Scientist: The target is a peptidyl-prolyl cis-trans isomerase: MFGPTATASHVLVKDRARAEALKAEIEADVAGGAPLRAKFARVAEQHSTCPSAKKGGELGAFKPGQMVKEFDAVVFSGEIGAVLGPVDTQFGSHLILVTDREEAKK

The starting nanobody, numbered sequentially along its chain, is: EVQLQASGGGLVQPGGSLRLSCAASGIGSRINVMSWYRQAPGKQREVVATIYDDGSTNYQDSVEGRFTISRDMAKNTVYLQMNSLKPEDTAVYFCNAIILENGFRQYWGQGTQVTVSS

Folding the sequences together gives this model.
């Protein structure tokens, strides 16, 4: 049985305003030539409150249902290679970077 | 593998009490958040009560003052004491655990039915 999978990273911060500021910082630096994955990882290391911060925000691969509902919804529909969010959950606000997504096989 | 086992549901009259239990096993990391959710027929699953690893708690407004969430850290078990039960509390109740060290993963137990009927 094969379902969809996604690989993503995130930055988790306490409130939405902080997440929006970090998103703007990432997008501005990328527009100026910074590599997106590297910039996103540094922001996660510096600012994220999740233990994944030590790994640049990496969460590994997962299937629908393995994350909280709000997070899952964005990961499985959002654009790969874009800074998604902010997404609010009971833990705060998330920025999300989907690095890979495999569709369900038929 | 992490497994959650919920129990303690049943049939009670309005004004009655029940205590739900949820035991976690297969734990290799500290559980950061444990919650009780409920789902009434035809409705979406909703969070009822949450307890964090620092002991702080949060409750849905409709149950605050009537329900109490607590945990036994040594047994990795969370409880929901439900007092002054009302027919609108009728639902399947599920426990949930979130482990941030496991890549921000959540885990669900099987549901236990609570029915409040006169």
């Amino acid at each position: 049985m094969f379902g969809p999978t996604a690989t993503a990273s995130h930055v988790l911060v306490k409130d939405r305003a902080r997440a929006e500021a970090l998103k703007a910082e990432i997008e501005a630096d990328v527009a100026g030539g910074a590599p997106l994955r590297a910039k996103f990882a540094r922001v996660a290391e510096q600012h994220s409150t999740c233990p994944s911060a030590k790994k640049g925000g990496e969460l590994g691969a997962f299937k629908p249902g393995q994350m909280v509902k709000e997070f899952d919804a964005v990961v499985f529909s959002g654009e790969i290679g874009a800074v998604l969010g902010p997404v609010d959950t009971q833990f705060g606000s998330h920025l999300i970077l989907v690095t890979d997504r495999e569709e369900a096989k038929k | 593998e992490v497994q959650l086992q919920a129990s303690g549901g049943g049939l009670v009259q309005p004004g009655g009490s029940l205590r739900l239990s949820c035991a976690a096993s297969g734990i290799g990391s500290r559980i950061n958040v444990m919650s009780w959710y409920r789902q009434a027929p035809g409705k979406q699953r909703e969070v009822v009560a949450t307890i964090y690893d620092d002991g702080s708690t949060n409750y849905q407004d409709s149950v605050e003052g009537r329900f109490t969430i607590s945990r036994d850290m040594a047994k990795n078990t969370v409880y929901l004491q439900m007092n002054s039960l009302k027919p609108e509390d009728t639902a399947v109740y599920f426990c949930n655990a979130i482990i941030l060290e496991n890549g921000f993963r959540q885990y669900w137990g099987q549901g236990t039915q609570v029915t409040v009927s006169s």

Colleague: All structures and binding effects here are computed, and only experiments could confirm them.

Scientist: What do Glu101Leu and Arg105Leu do in the nanobody's CDR3 loop?

Colleague: Predicted binding is much weaker, with no reliable pose. In the starting design, Glu101 rests on target Pro51, while Arg105 hydrogen-bonds to the backbone of target Leu59 and Ala61 and lies against Phe62, Gln66 and Met67. Leucine's side chain cannot make those bonds, which may explain the loss.

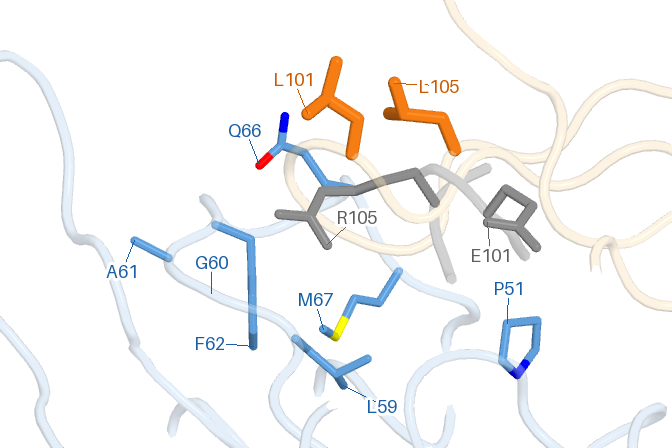
Arg105Leu and Glu101Leu near target Pro51, Leu59, Ala61 and Met67, with old side chains gray, new ones orange and target residues blue. Only one of the repeated predictions is pictured each time, with dashes for its possible hydrogen bonds; only those that persist from model to model count as bonds in the text.

Scientist: And Asn32Asp in CDR1 with Phe104Pro in CDR3?

Colleague: That pair is strongly favored by the calculation and becomes the current lead. Pro104 keeps phenylalanine's contacts with target Met67, Val68, Phe71, Phe91 and His94, gives up His10, and adds a backbone hydrogen bond with Val68. Its rigid ring may shape the loop to fit this largely hydrophobic pocket. Asp32 reaches target Phe91, where asparagine had no steady contact, and binder Asn102 gains a hydrogen bond to target Lys55. Neither swap can take sole credit.

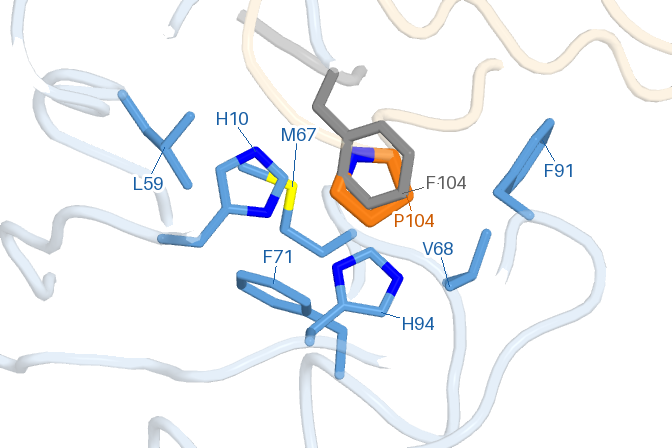
Phe104Pro among target His10, Met67, Val68, Phe71, Phe91 and His94.

Scientist: From that lead, what about Ile98Lys and Gly103Ser, both in CDR3?

Colleague: They are predicted to be very harmful. Lysine retains isoleucine's contacts with target Val68 and Phe91 and adds Gln90, but brings a charge to a greasy patch. Serine presses on target Met67, which glycine only brushed. The binder also loses Val33's contact with target Phe91 and Asn102's bond to target Lys55, suggesting a disturbed fit.

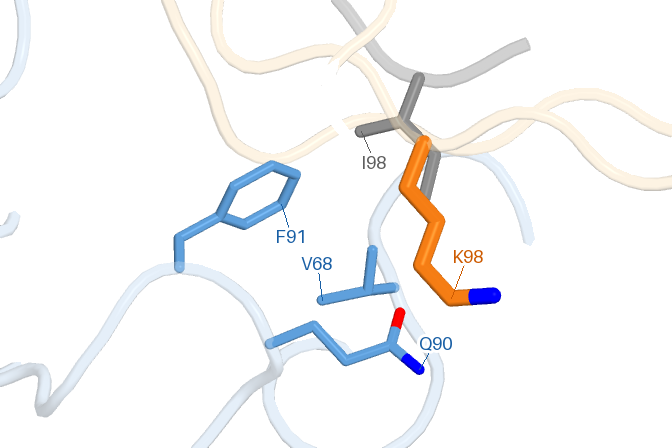
Ile98Lys beside target Val68, Gln90 and Phe91.

Scientist: How does Tyr52Ile in CDR2 fare with Arg105Pro?

Colleague: The calculation strongly disfavors it and finds no dependable pose. Tyr52 only grazes target Gln90, so the likelier cause is losing Arg105's bonds to the target backbone at Leu59 and Ala61, which proline cannot replace.

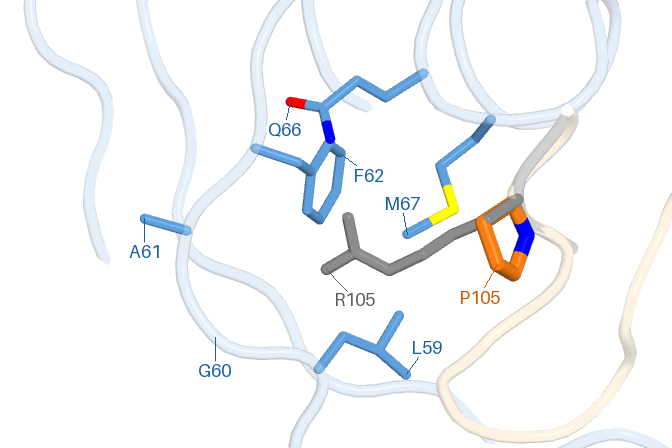
Arg105Pro near target Leu59, Ala61, Phe62 and Met67.

Scientist: What about Val33Met in CDR1 with Leu100Tyr in CDR3?

Colleague: Predicted binding is far weaker, and the placement becomes uncertain. Both original residues lean on target Phe91, and Leu100 also meets target Leu12. Larger side chains may crowd that surface.

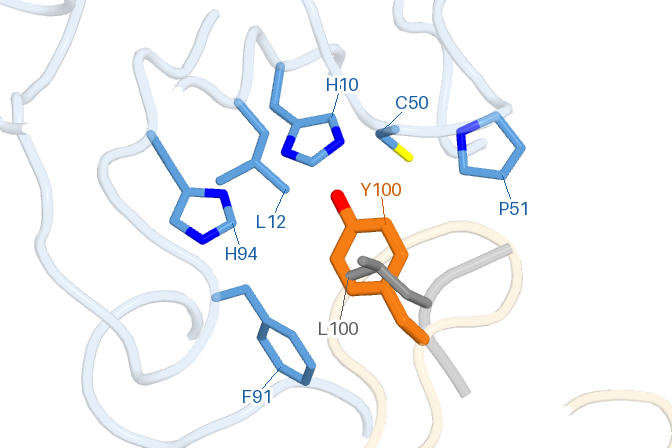
Leu100Tyr near target Leu12, Cys50, Pro51 and Phe91.

Scientist: And Glu101Lys with Gln106Arg, also in CDR3?

Colleague: This variant is predicted to be harmful. Lys101 gains a backbone bond with target Ser52, which glutamate scarcely reached. Arg106 keeps the backbone pairing with target Gln66 and packs on Met67 and Val68, but loses glutamine's hydrogen bonds to the backbone of Gly65 and Met67. Those may be worth more than the gains.

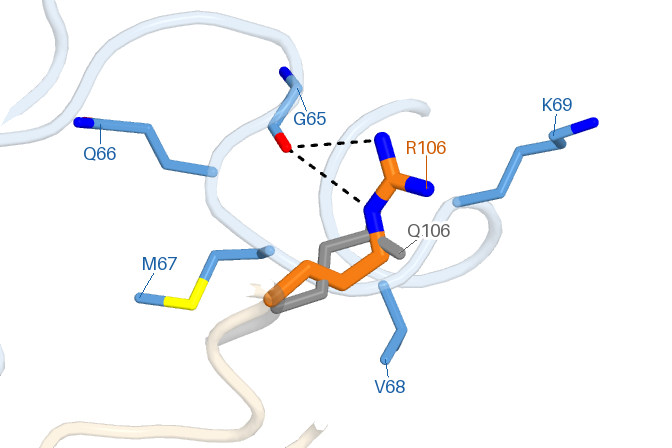
Gln106Arg beside target Gly65, Gln66, Met67 and Val68.

Scientist: What happens with Glu101Asp and Gly103Ala?

Colleague: They are heavily disfavored by the calculation, leaving no trustworthy pose. Both original residues make only glancing contact, so lost contacts explain little. Gly103 lies near target His10, Cys50, Leu59 and Met67, and the loop may need its small size or backbone freedom.

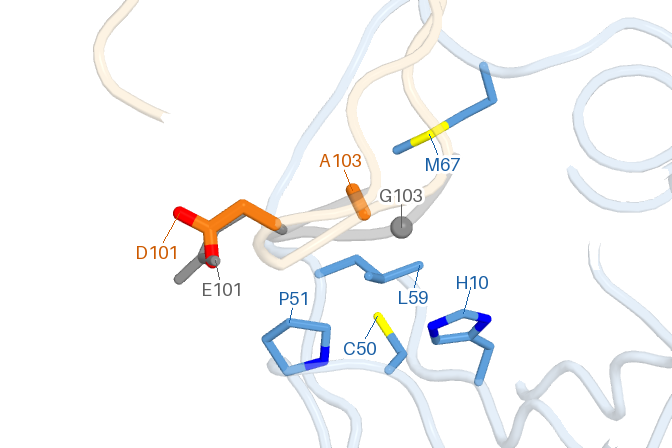
Gly103Ala and Glu101Asp near target His10, Cys50, Pro51, Leu59 and Met67.

Scientist: How about Asp32Arg with Asn102Thr?

Colleague: Predicted binding is weaker. Arg32 still sits against target Phe91, but Thr102 loses the hydrogen bond to target Lys55 and merely skims Leu59 and Met67. Binder Arg105 also lets go of target Ala61. The missing bonds are a plausible cause.

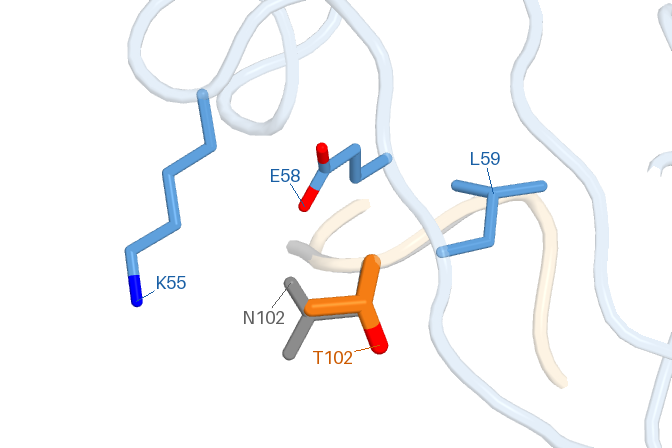
Asn102Thr near target Lys55, Glu58 and Leu59.

Scientist: And Glu101Ser with Asn102Gln?

Colleague: That combination is predicted to be very harmful. Ser101 settles on target Pro51, but Gln102 misses target Lys55, and binder Arg105 trades its bond to target Leu59 for one to Gln66. Glutamine offers the same amide on a longer arm, so asparagine's exact reach may matter.

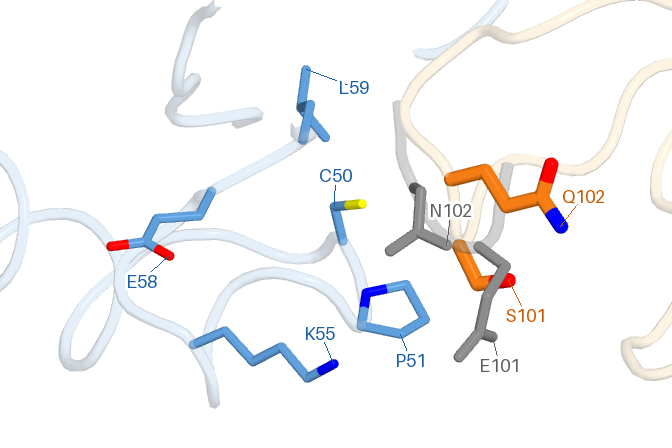
Glu101Ser and Asn102Gln near target Cys50, Pro51, Lys55 and Leu59.

Scientist: What do Tyr52Leu and Gly103Tyr give?

Colleague: Much weaker predicted binding, without a credible pose. Tyr52 has little target contact to lose, whereas a ring at 103 probably struggles to fit glycine's space beside target Leu59 and Met67.

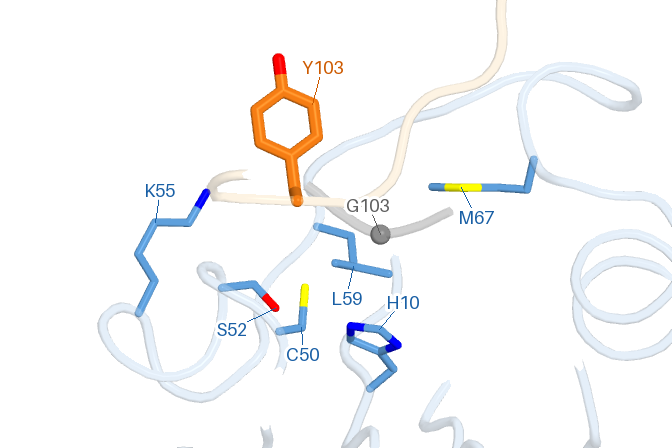
Gly103Tyr laid onto the earlier design's pose, near target His10, Cys50, Leu59 and Met67.

Scientist: How do Pro104Leu and Gln106Glu compare with the current lead?

Colleague: They are strongly disfavored by the calculation, and no pose is convincing. Leucine is hydrophobic enough for the pocket but lacks proline's backbone constraint. Glutamate cannot donate hydrogen bonds as glutamine's amide can, and puts a negative charge near the target backbone at Gly65 and Met67. Either could be responsible.

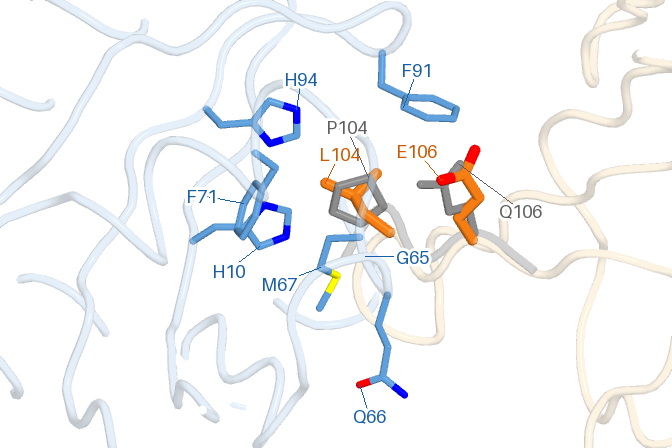
Pro104Leu and Gln106Glu near target Gly65, Gln66, Met67, Phe71 and His94.

Scientist: What if Pro104Leu comes with Leu100Pro?

Colleague: Predicted binding is again far weaker, with no settled placement. Moving the proline takes it out of the pocket and replaces the leucine that meets target Leu12 and Phe91. It may also bend the loop in an unsuitable place.

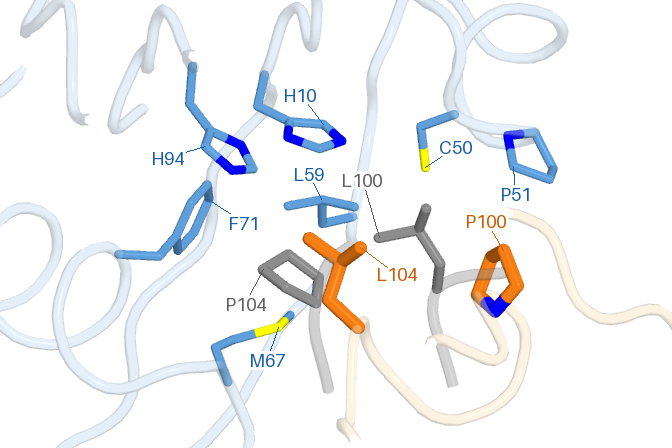
Pro104Leu and Leu100Pro near target His10, Pro51, Met67, Phe71 and His94.

Scientist: And Gly103Arg with Arg105Tyr?

Colleague: These swaps are predicted to be very harmful, and the pose is unresolved. Tyrosine is unlikely to reproduce arginine's bonds to the target backbone at Leu59 and Ala61, while arginine at 103 puts bulk where there was no side chain.

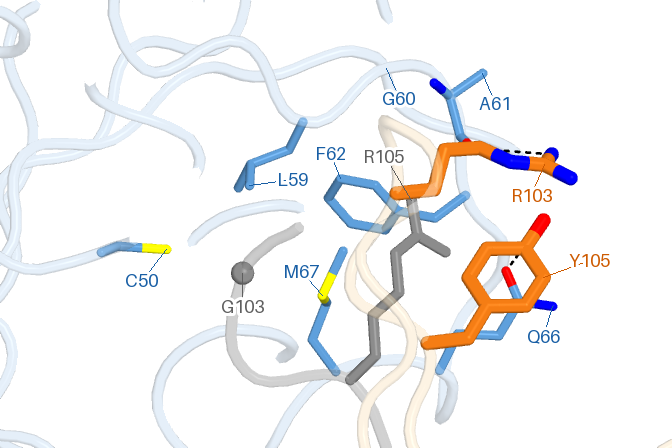
Arg105Tyr and Gly103Arg near target Cys50, Leu59, Ala61 and Met67.

Scientist: What about Tyr52Phe with Leu100Met?

Colleague: Predicted binding is stronger, and this becomes the current lead. Phe52 grazes target Gln90 just as tyrosine did. Met100 stays on target Phe91 but loses leucine's contact with Leu12. Flexible methionine might fit more comfortably, but the contacts do not explain the gain or show which swap supplies it.

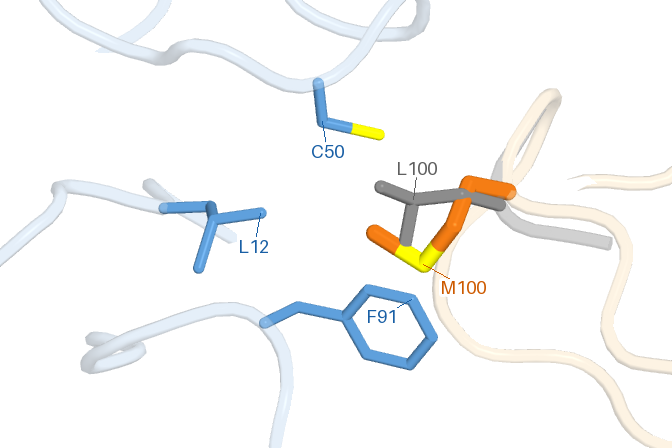
Leu100Met near target Leu12, Cys50 and Phe91.

Scientist: Building on that, how do Ile98Met and Met100Trp fare?

Colleague: The calculation strongly disfavors them and yields no reliable pose. Branched Ile98 spans target Val68 and Phe91, and methionine may fill that spot less well. Tryptophan at 100 may be too bulky beside target Phe91, echoing the tyrosine variant.

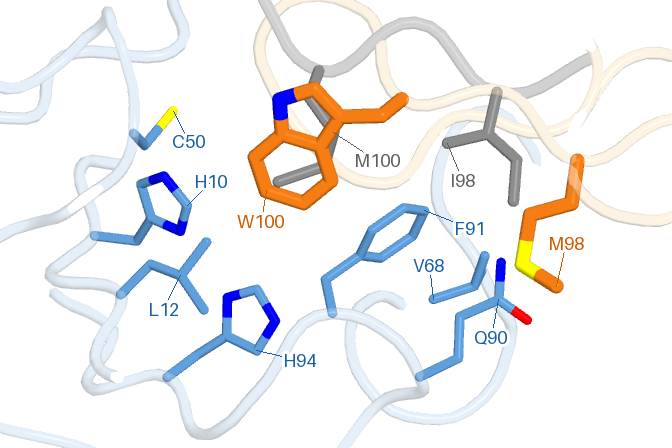
Met100Trp and Ile98Met near target Leu12, Val68, Gln90 and Phe91.

Scientist: And Met100Trp with Asn102Val?

Colleague: Predicted binding is much weaker, and the placement is doubtful. Besides the large ring replacing methionine at target Phe91, valine has no polar group to bond with target Lys55.

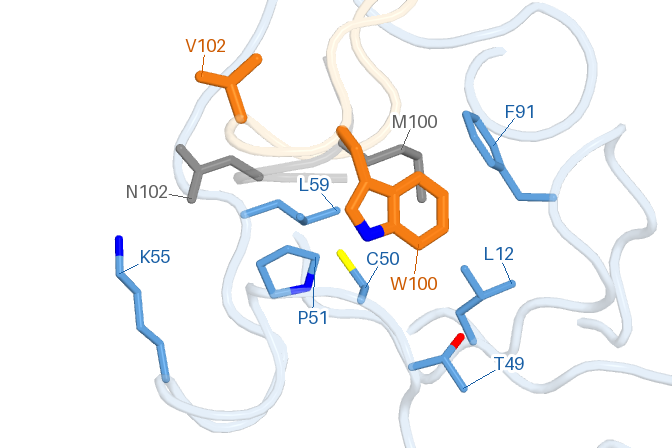
Met100Trp and Asn102Val near target Leu12, Lys55, Leu59 and Phe91.

Scientist: What happens with Phe52Leu and Gly103Phe?

Colleague: The pair is predicted to be very harmful, with no clear pose. Crowding near target Leu59 and Met67 would fit the other swaps at 103. However, every variant lacking a ring at 52 also fares poorly, so that position may contribute.

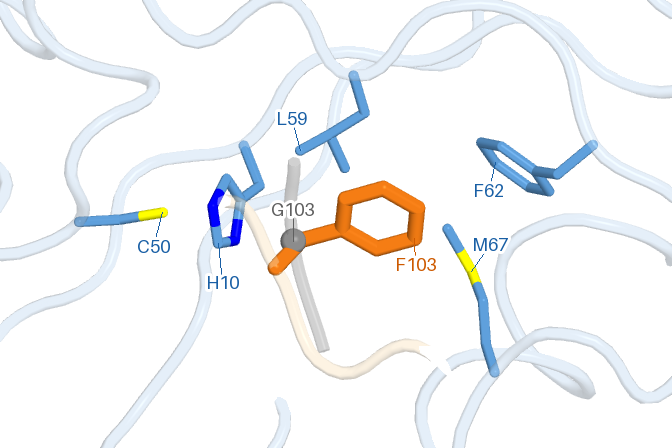
Gly103Phe near target His10, Cys50, Leu59, Phe62 and Met67.

Scientist: How about Met100Glu with Pro104Phe?

Colleague: It is heavily disfavored by the calculation and has no dependable pose. Phe104 occupied the pocket in the starting design, so its return alone may not explain that. Glutamate also puts a charge where methionine lay against the hydrophobic ring of target Phe91.

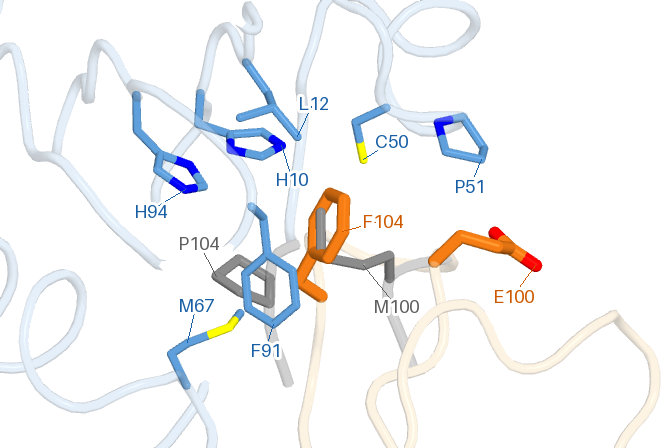
Pro104Phe and Met100Glu near target His10, Leu12, Met67, Phe91 and His94.

Scientist: And Met100Leu with Pro104Ile?

Colleague: Predicted binding is far weaker, with no trustworthy placement. Leu100 sat against target Phe91 in an earlier lead, so suspicion falls on Ile104, whose branched side chain may not suit the pocket by target Met67 and Phe71.

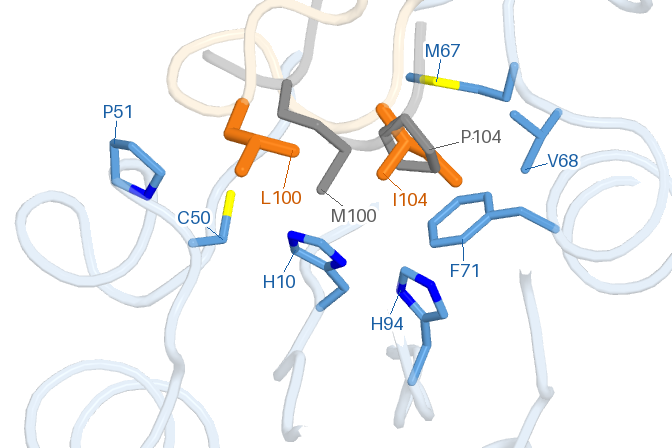
Pro104Ile and Met100Leu near target Pro51, Met67, Val68, Phe71 and His94.

Scientist: Which design comes out best overall?

Colleague: The one carrying Asn32Asp, Tyr52Phe, Leu100Met and Phe104Pro. Its predicted binding is much stronger than the starting design's, with moderate confidence in the interface.

Its sequence is: EVQLQASGGGLVQPGGSLRLSCAASGIGSRIDVMSWYRQAPGKQREVVATIFDDGSTNYQDSVEGRFTISRDMAKNTVYLQMNSLKPEDTAVYFCNAIIMENGPRQYWGQGTQVTVSS

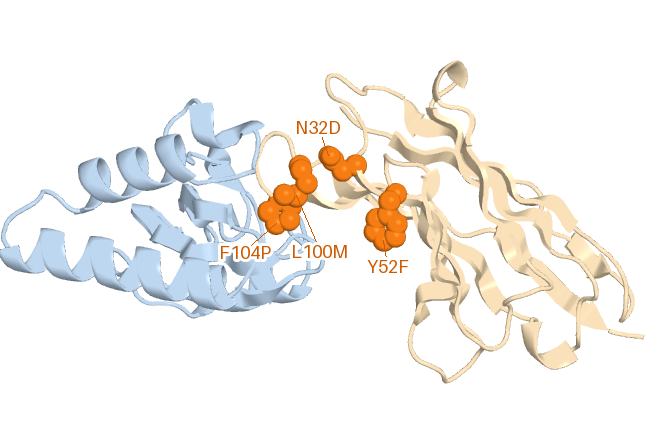
The whole final complex, with the target pale blue, the binder pale orange and side chains that differ from the start as orange spheres.

Scientist: So what does this target want from a binder?

Colleague: The predictions favor an interface carried mainly by CDR3. Binder Pro104 fills the pocket of target Met67, Val68, Phe71, Phe91 and His94, while the medium-sized hydrophobic side chains of binder Val33, Ile98 and Met100 cover target Phe91. Polar anchors surround them: binder Asn102 bonds to target Lys55, binder Arg105 to the target backbone at Leu59 and Ala61, and binder Gln106 to the target backbone at Gln66 and Met67.

The calculations also favor keeping glycine at 103 and perhaps a ring at 52. They argue against charges at 98 or 100, large rings at 100, and replacing Pro104 or the polar anchors. Because the swaps come in pairs, these preferences for single positions remain inferences.